The target is an ODP domain-containing protein, and the sequence used here may be just one domain of it.

Target sequence: MRTALFIPYYDVYTEVTPIMDGDILELENGRELMFITSPYLHFPGAFTTYDKQTKTLFSSDIFGAFSIDWELYANENYIEAMRVFHEPYIPHKSAIENFLNKIKNLEINMICPQHGSIINKDIQKYVEALRTFEVGTWL

The site is a stretch of strands and their adjoining loops. The strands supply hydrophobic residues such as L25, L27, L33, F35, F47 and F58, while the loops mix polar ones, including E28, N29, S60 and Q114, with aromatics such as Y9 and F43.

The binder is an 86-residue minibinder with strands and a helix, and at the outset it has no reliable placement on the target.

Starting binder: HDDDRFRIHLFLSDPGSFLVVLESPDGDDVLAQVQQSGDRARVLAAVLGGDEPEPVEVVLKVNPDDDSLDDIVRLVLAVVRELEDR

Modelled complex:
């Protein structure tokens, strides 16, 4: 697809500005979206987005799972689905630990991954599960 | 139309994955995570107007030969307008 070699953004007409860890996009109505970089979760330039008003983390691949057939909201079996999605593809535990350290002081009421189920209760359970995954063993 | 009902911010992550932020004039901003794979685009859109987001997942059929970011943004806007009509 030749159009894939042409990747301008509407909002960035002549220059592309990289997202830096902790950058805040302030919308005209005062809403603040905080960008939290998550390198190697699952790619080097990965990032998540936190909406301060709703306390919702839009976590991209993090907390995700394979399959579009998952229920909209996470259930008891979702942690194992997360394990299968994360353990083979994250190269080092330090990537997970670095990210969890960045969010440890955030109040999070909902996690919306790009793949898998939304987590809207027992957030700390899923955070601790992610911390315990045995990553880097597939290298 | 020349009504500027939405201001659009587009963030490119990995191939086929986009974050779209739409500023609604009503204050019901929308954040959409878009993943395009083959002839499908999975859109997780959340309306952020209240204390709790109202997430909706939509799977759209797309042209796999069409990799235009403009087309993906237009699809997301169409989904958002459909949600506003509900």
């Amino acid at each position: 697809m030749r159009t894939a070699l042409f990747i301008p953004y509407y909002d960035v007409y002549t220059e592309v500005t990289p997202i830096m860890d902790g950058d805040i996009l302030e919308l005209e109505n005062g809403r603040e979206l905080m960008f939290i970089t998550s390198p190697y979760l699952h790619f080097p330039g990965a990032f998540t987005t936190y909406d301060k008003q709703t306390k919702t983390l839009f976590s991209s691949d993090i907390f995700g799972a394979f399959s579009i057939d998952w229920e909209l909201y996470a259930n008891e079996n979702y942690i194992e689905a997360m394990r299968v999605f994360h353990e083979p593809y994250i190269p080092h535990k330090s990537a997970i630990e670095n990210f969890l350290n960045k969010i440890k002081n955030l109040e999070i009421n909902m996690i919306c991954p790009q793949h898998g189920s939304i987590i809207n209760k027992d957030i700390q359970k899923y955070v601790e599960a992610l911390r315990t995954f045995e990553v880097g063993t597939w290298l | 139309h020349d009504d500027d009902r939405f201001r659009i911010h587009l963030f490119l992550s990995d191939p086929g994955s986009f974050l779209v932020v739409l500023e609604s004039p009503d204050g019901d901003d929308v954040l959409a995570q878009v993943q395009q794979s083959g002839d499908r685009a999975r859109v997780l859109a959340a309306v952020l107007g209240g204390d709790e987001p109202e997430p909706v997942e939509v799977v759209l059929k797309v042209n796999p030969d069409d990799d235009s970011l403009d087309d993906i943004v237009r699809l997301v806007l169409a989904v958002v307008r459909e949600l506003e009509d509900r």

Every structure and outcome here comes from computation, and no affinity has been measured. Each candidate alters the binder and is compared with the working design, the best one so far.

The first candidate combines D3->R in a loop with E52->R in strand 5, and it comes out ahead in the prediction. Both changes reverse a negative charge, but neither arginine holds a lasting contact with the target, so the contacts leave the gain unexplained. Both enter the working design.

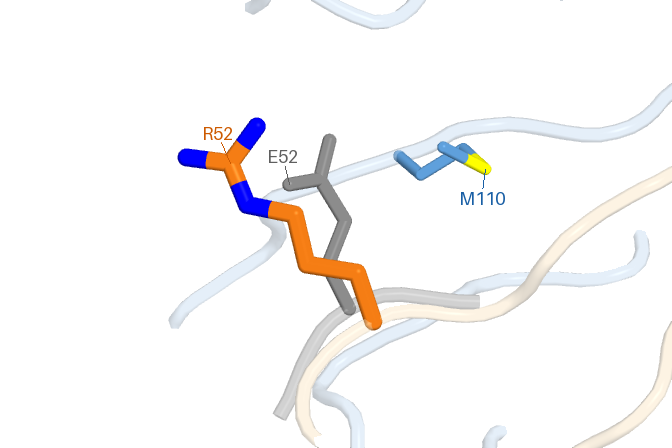
E52->R near target M110, with the old side chain gray, the new one orange and target residues blue. In every panel, a dashed line is a polar contact in that particular model; the text follows the consensus of the predictions, so the two can differ.

With F11->Y and S13->A, both in strand 1, predicted affinity is far lower. Binder F11 had rested against target A4, I19, L25 and F35, and S13 had grazed target F43, F47 and S60. Now the binder cannot be placed reliably. A tyrosine hydroxyl may be unwelcome in that hydrophobic patch, though the lost serine could also matter.

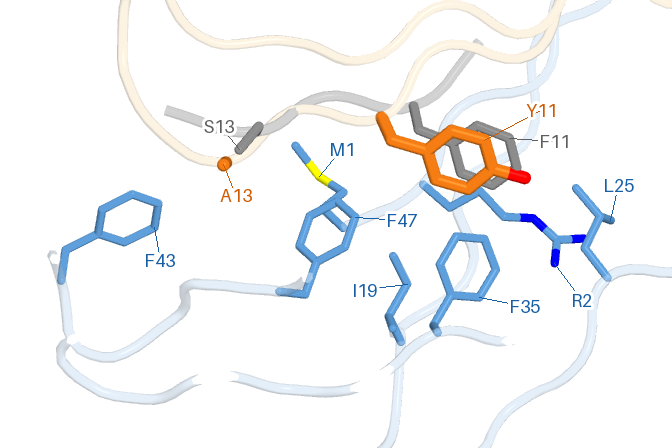
F11->Y and S13->A with target M1, R2, I19, L25, F35, F43 and F47.

Pairing A46->V with G49->Y in strand 4 is expected to help, and both are kept. Valine meets target F58 as alanine did, with more hydrophobic surface to offer, while Y49 gives up glycine's faint contact with target R31. Binder F11 gains target F47, and binder R40 gains target I68 and a salt bridge to D69, although binder L48 and P53 lose packing. Neither change can take sole credit.

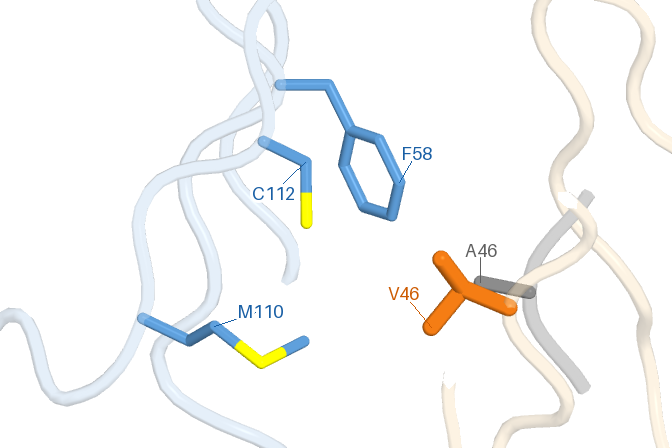
A46->V with target F58, M110 and C112.

S13->Q, alone in strand 1, raises predicted affinity and is carried forward. Serine had hydrogen-bonded to target S60 and the F47 backbone. Glutamine lies against both residues, pairs backbone to backbone with F47, and hydrogen-bonds to the backbone and side chain of target T49. Binder S17 also gains a bond to target Q114. A longer polar side chain plausibly reaches partners that serine cannot.

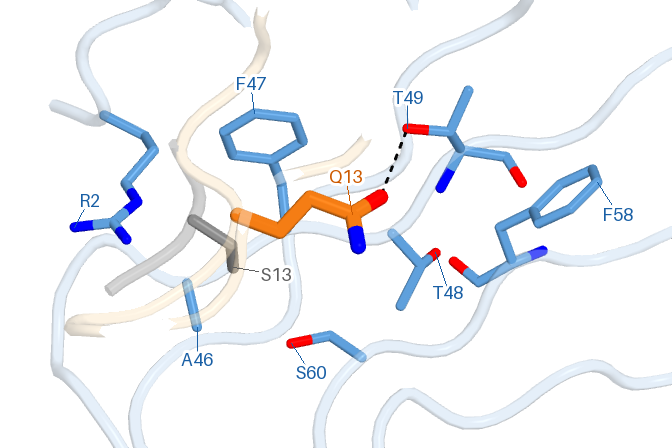
S13->Q with target R2, A46, F47, T48, T49, F58 and S60.

The loop change F6->L is expected to hurt. Neither side chain stays in touch with the target, yet binder L10 and L69 both lose target I7. The effect may be indirect, through the way the loop positions its neighbors.

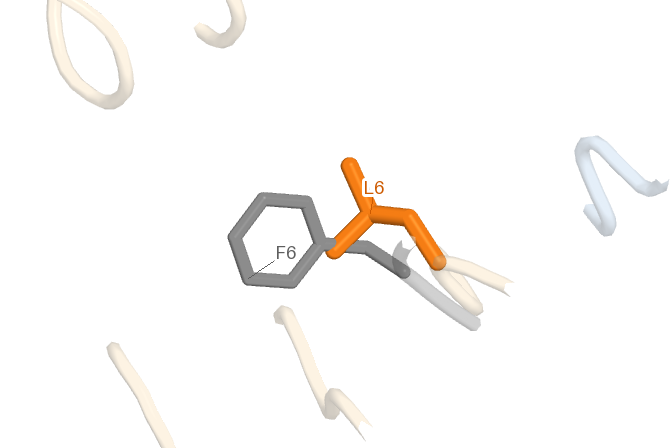
F6->L, with no target residue close enough to draw.

The next candidate joins R3->F in a loop, L31->I in strand 3 and R40->M in strand 4, and it falls behind in the prediction. Isoleucine preserves the contacts with target L33 and F58. Methionine, however, loses target I68 and cannot replace the salt bridge to D69, while F3 drops a faint contact with target Y9. Binder Q13 also exchanges bonds to target F47 and T49 for one to Q114. The lost charge pair is one possible cause among several.

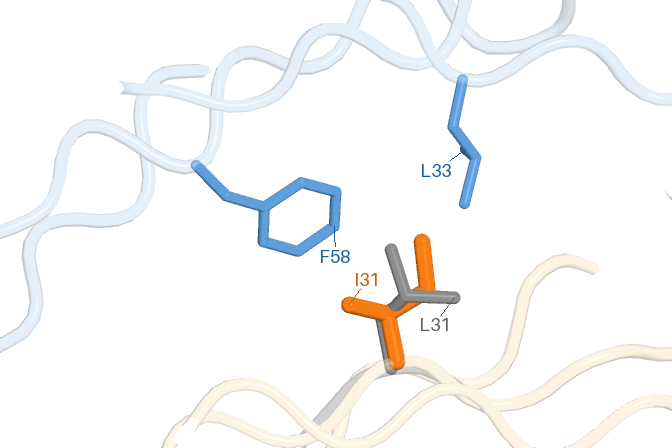
L31->I with target L33 and F58.

R42->H in strand 4, together with R52->G in strand 5, lowers predicted affinity. Binder R42 had touched target I68 and hydrogen-bonded to the backbones of Q114 and G116, none of which the shorter histidine does. Glycine loses a light contact with target T54, and nearby binder G50 and D51 let go of target R31 and Q53. Either change could be responsible.

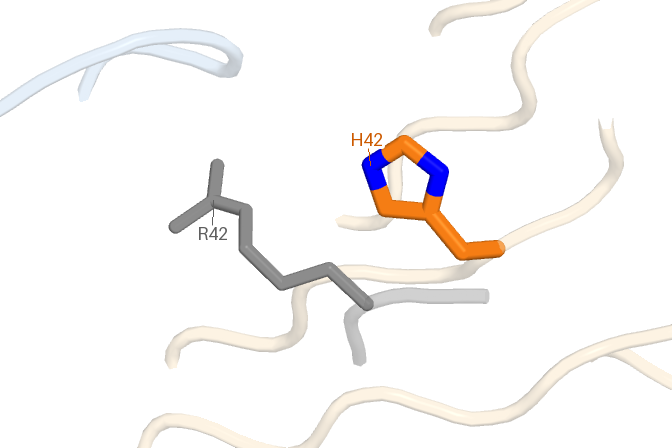
R42->H, with the old binder laid onto the new pose and no target residue close enough to draw.

D29->L, in a loop, comes out far behind in the prediction. Aspartate had touched target L27, hydrogen-bonded to N29 and formed a salt bridge with R31. Leucine sits against L27 and R31 but can make neither polar interaction, and binder Q13 and S17 lose hydrogen bonds too. This single change suggests that hydrophobic contact is a poor substitute for the carboxylate here.

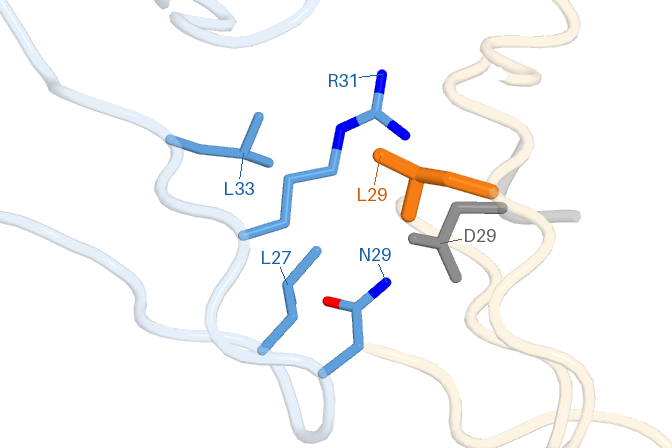
D29->L with target L27, N29, R31 and L33.

Combining L12->Q in strand 1 with L75->R in the helix is expected to hurt. Position 12 goes from brushing target T3 and F47 to brushing R2 and F47, and position 75 stays off the interface. Neighboring binder Q13 trades its bonds to target F47 and T49 for one to Q114, but the changed residues' own contacts explain little.

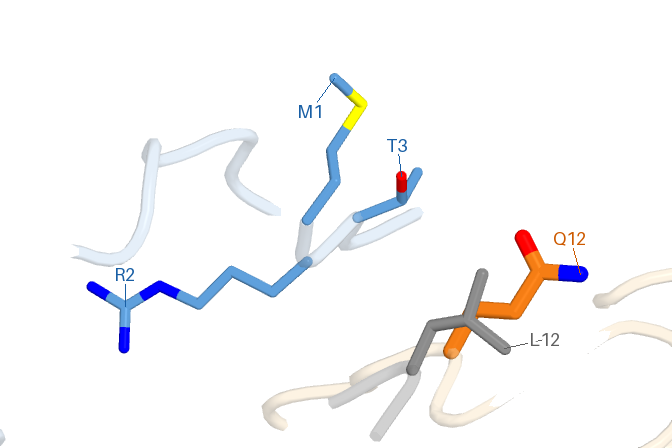
L12->Q with target M1, R2 and T3.

D14->S in strand 1, L31->V in strand 3 and D70->R in the helix leave predicted affinity about level. Serine keeps target F43 and removes a negative charge near target D61. Valine keeps target F58 but loses L33, and R70 loses a slight contact with target Y9. The binder shifts, forming backbone bonds to target Y13 and E15 while losing one to F47. Gains and losses may cancel, and the working design stays as it was.

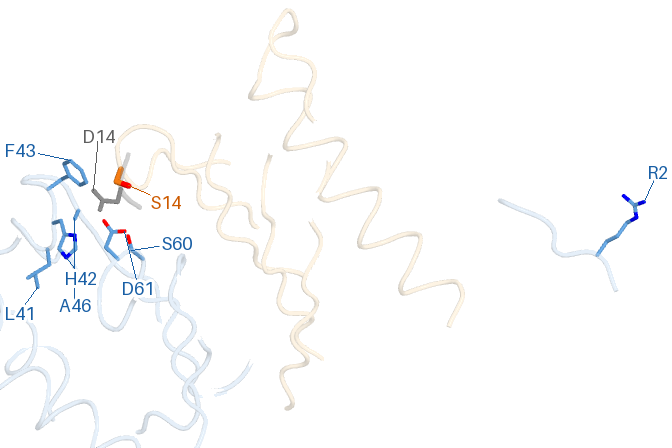
D14->S with target R2, L41, H42, F43, A46, S60 and D61.

When L31->V comes with E23->D in strand 2, the candidate moves ahead in the prediction, and both changes are adopted. Valine again retains only target F58. Like glutamate, D23 contacts target L27 and E28 and bonds to the E28 backbone, still close to its like charge. The binder shifts, so that its Q13 bonds to target Q114 and its L77 meets target Y10, while contacts with target I7 and F47 are lost. The benefit may lie in this overall fit.

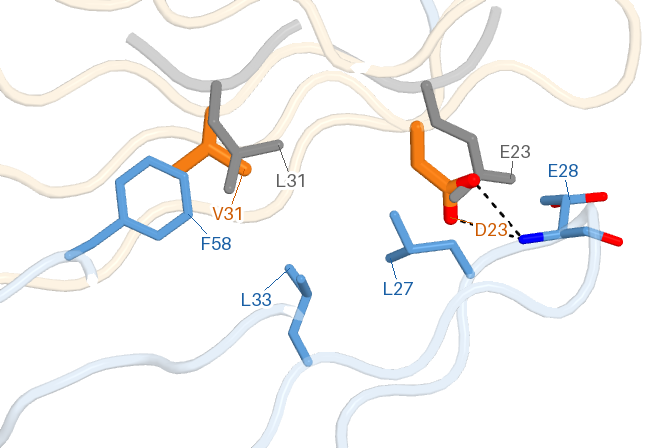
E23->D and L31->V with target L27, E28, L33 and F58.

Predicted affinity drops with F6->I in a loop and D70->E in the helix. Position 6 moves from grazing target D11 to grazing Y10, and position 70 has no lasting partner either way. As the binder shifts, its F11 regains target F47 but its L77 loses Y10. Both candidates replacing F6 have fallen behind, hinting at a role for the ring.

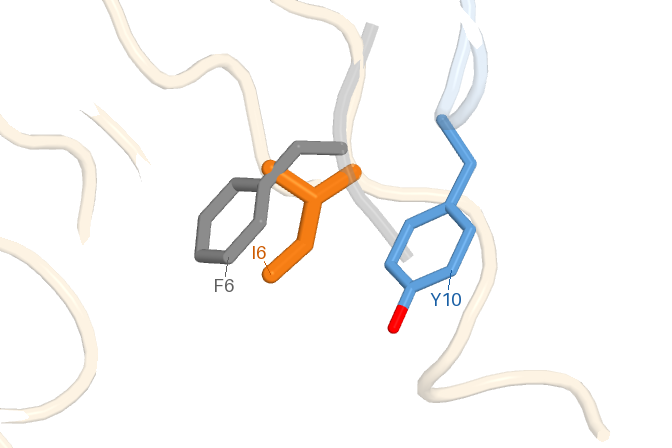
F6->I with target Y10.

V73->L in the helix is expected to hurt as well. Neither residue makes a persistent target contact, so the interface offers no explanation.

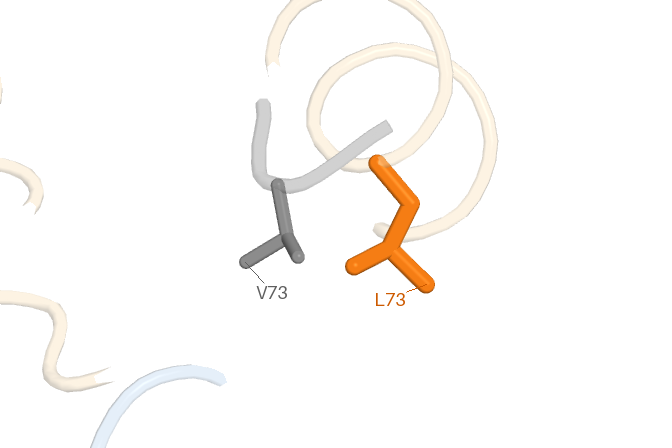
V73->L, with no target residue close enough to draw.

L12->R, D23->Y and V34->H, in strands 1, 2 and 3, put the candidate far behind in the prediction. Binder D23 had held target L27 and E28, whereas L12 only skimmed target F47 and V34 had no regular partner. Afterwards no dependable placement emerges. Tyrosine may be too bulky at 23, but the other changes could equally disturb the binder's sheet.

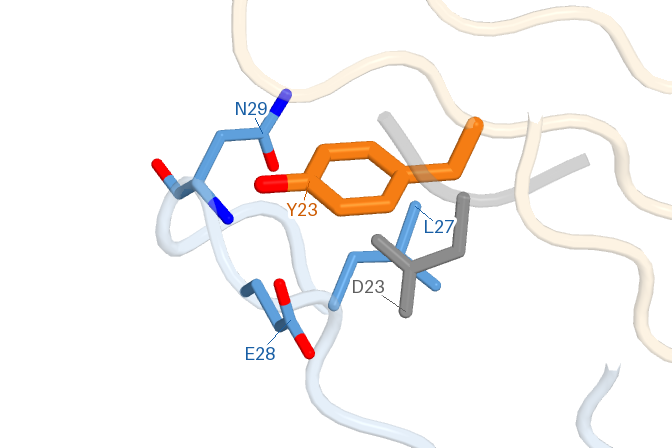
D23->Y with target L27, E28 and N29.

L10->V and D14->S in strand 1, with R74->D in the helix, give higher predicted affinity and join the working design. Aspartate 14 had touched target F43 with its charge close to target D61. Serine removes that likely repulsion and hydrogen-bonds to target Q114. V10 lightly meets target I7, and D74 loses a faint contact with target T3. The binder shifts, costing its R42 the bonds to target Q114 and G116. D14->S is an appealing explanation, but its earlier combination came out level.

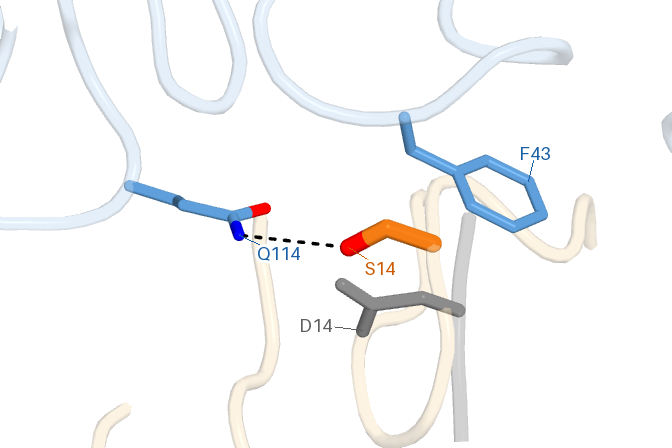
D14->S with target F43 and Q114.

R7->K in strand 1 and S37->E in strand 3 make little predicted difference and are set aside. Lysine turns a glancing contact with target E28 into a salt bridge, position 37 stays clear of the target, and binder R42 recovers its backbone bonds. Added contacts need not mean a better prediction.

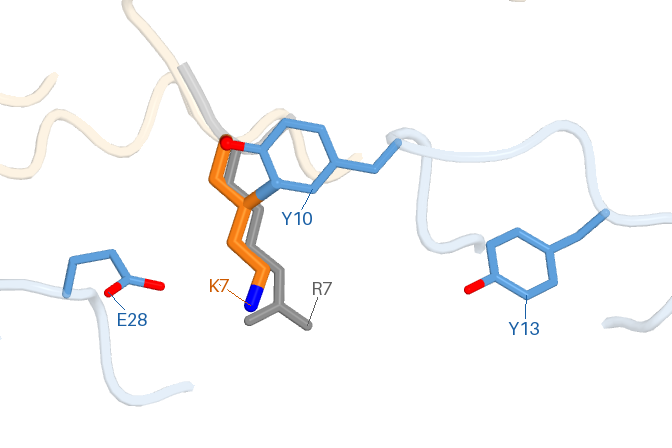
R7->K with target Y10, Y13 and E28.

D29->E in a loop plus P55->F in strand 5 is expected to hurt badly. Glutamate preserves the hydrogen bond to target N29 and the salt bridge to R31. Phenylalanine keeps proline's partners, target Y73, M110 and I118, and adds L72, while binder L48 loses target T54. These contacts hardly explain so large a loss. Extra length at 29, or extra bulk and lost rigidity at 55, may strain the fit.

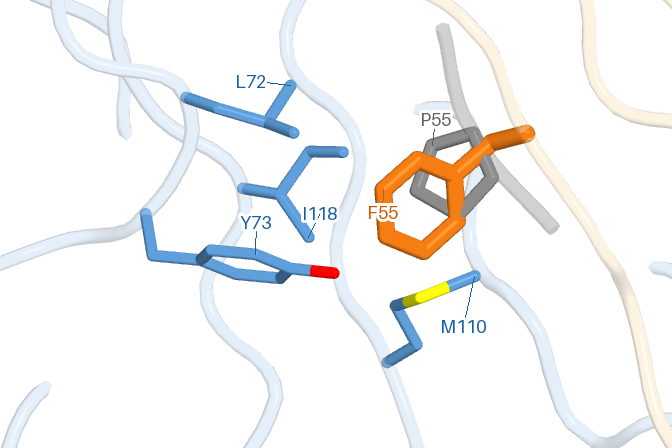
P55->F with target L72, Y73, M110 and I118.

With L12->Q in strand 1 and D70->R in the helix, predicted affinity is essentially unchanged, and neither is kept. Position 12 exchanges packing against target L5 for light contact with T3 and F47. Position 70 gives up its hydrogen bond to target Y9 and just reaches Y10. Binder R42 regains its bonds to the target Q114 and G116 backbones, perhaps compensating.

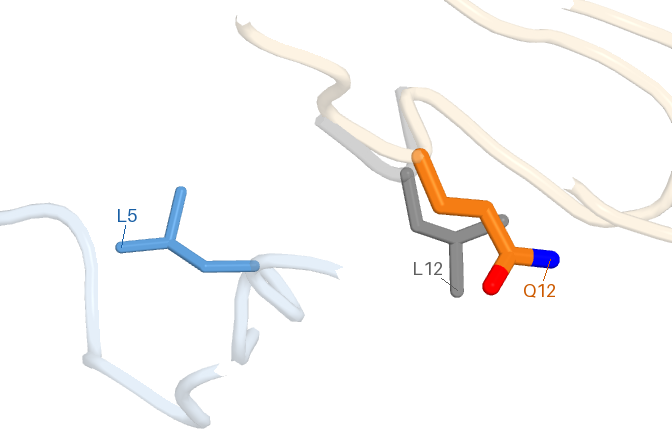
L12->Q with target L5.

The best design overall carries D3->R, L10->V, S13->Q, D14->S, E23->D, L31->V, A46->V, G49->Y, E52->R and R74->D. It comes out far ahead of the start in the prediction, with a confidently modelled interface.

Final binder: HDRDRFRIHVFLQSPGSFLVVLDSPDGDDVVAQVQQSGDRARVLAVVLYGDRPEPVEVVLKVNPDDDSLDDIVDLVLAVVRELEDR

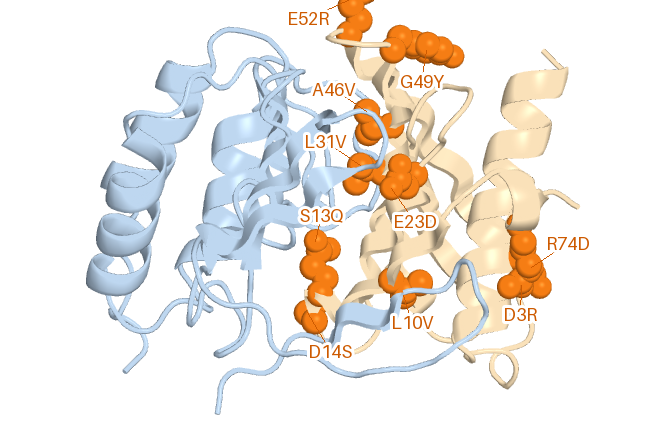
The whole final complex, with the target pale blue, the binder pale orange and side chains that differ from the start as orange spheres.

Against this target, the predictions favor hydrophobic strand contacts bordered by polar ones. Binder F11 covers target F6, I19, L25 and F35, binder V21 meets target L27 and L33, and binder V31 and V46 meet target F58. Binder P55 rests against target Y73, M110 and I118. Among the polar positions, single changes support glutamine at binder 13 and aspartate at binder 29, the latter facing target N29 and R31. Target Q114 hydrogen-bonds with neutral side chains at binder 13, 14, 17 and 35, and target Y9 with binder R3 and D70.

The predictions argue against leucine at binder 29, and also at 6 and 73 despite the lack of direct contact when those were tried. More tentatively, since these changes came in groups, they favor avoiding tyrosine at 11 or 23, phenylalanine at 55, replacement of the arginines at 40 and 42, and a negative charge at 14 near target D61.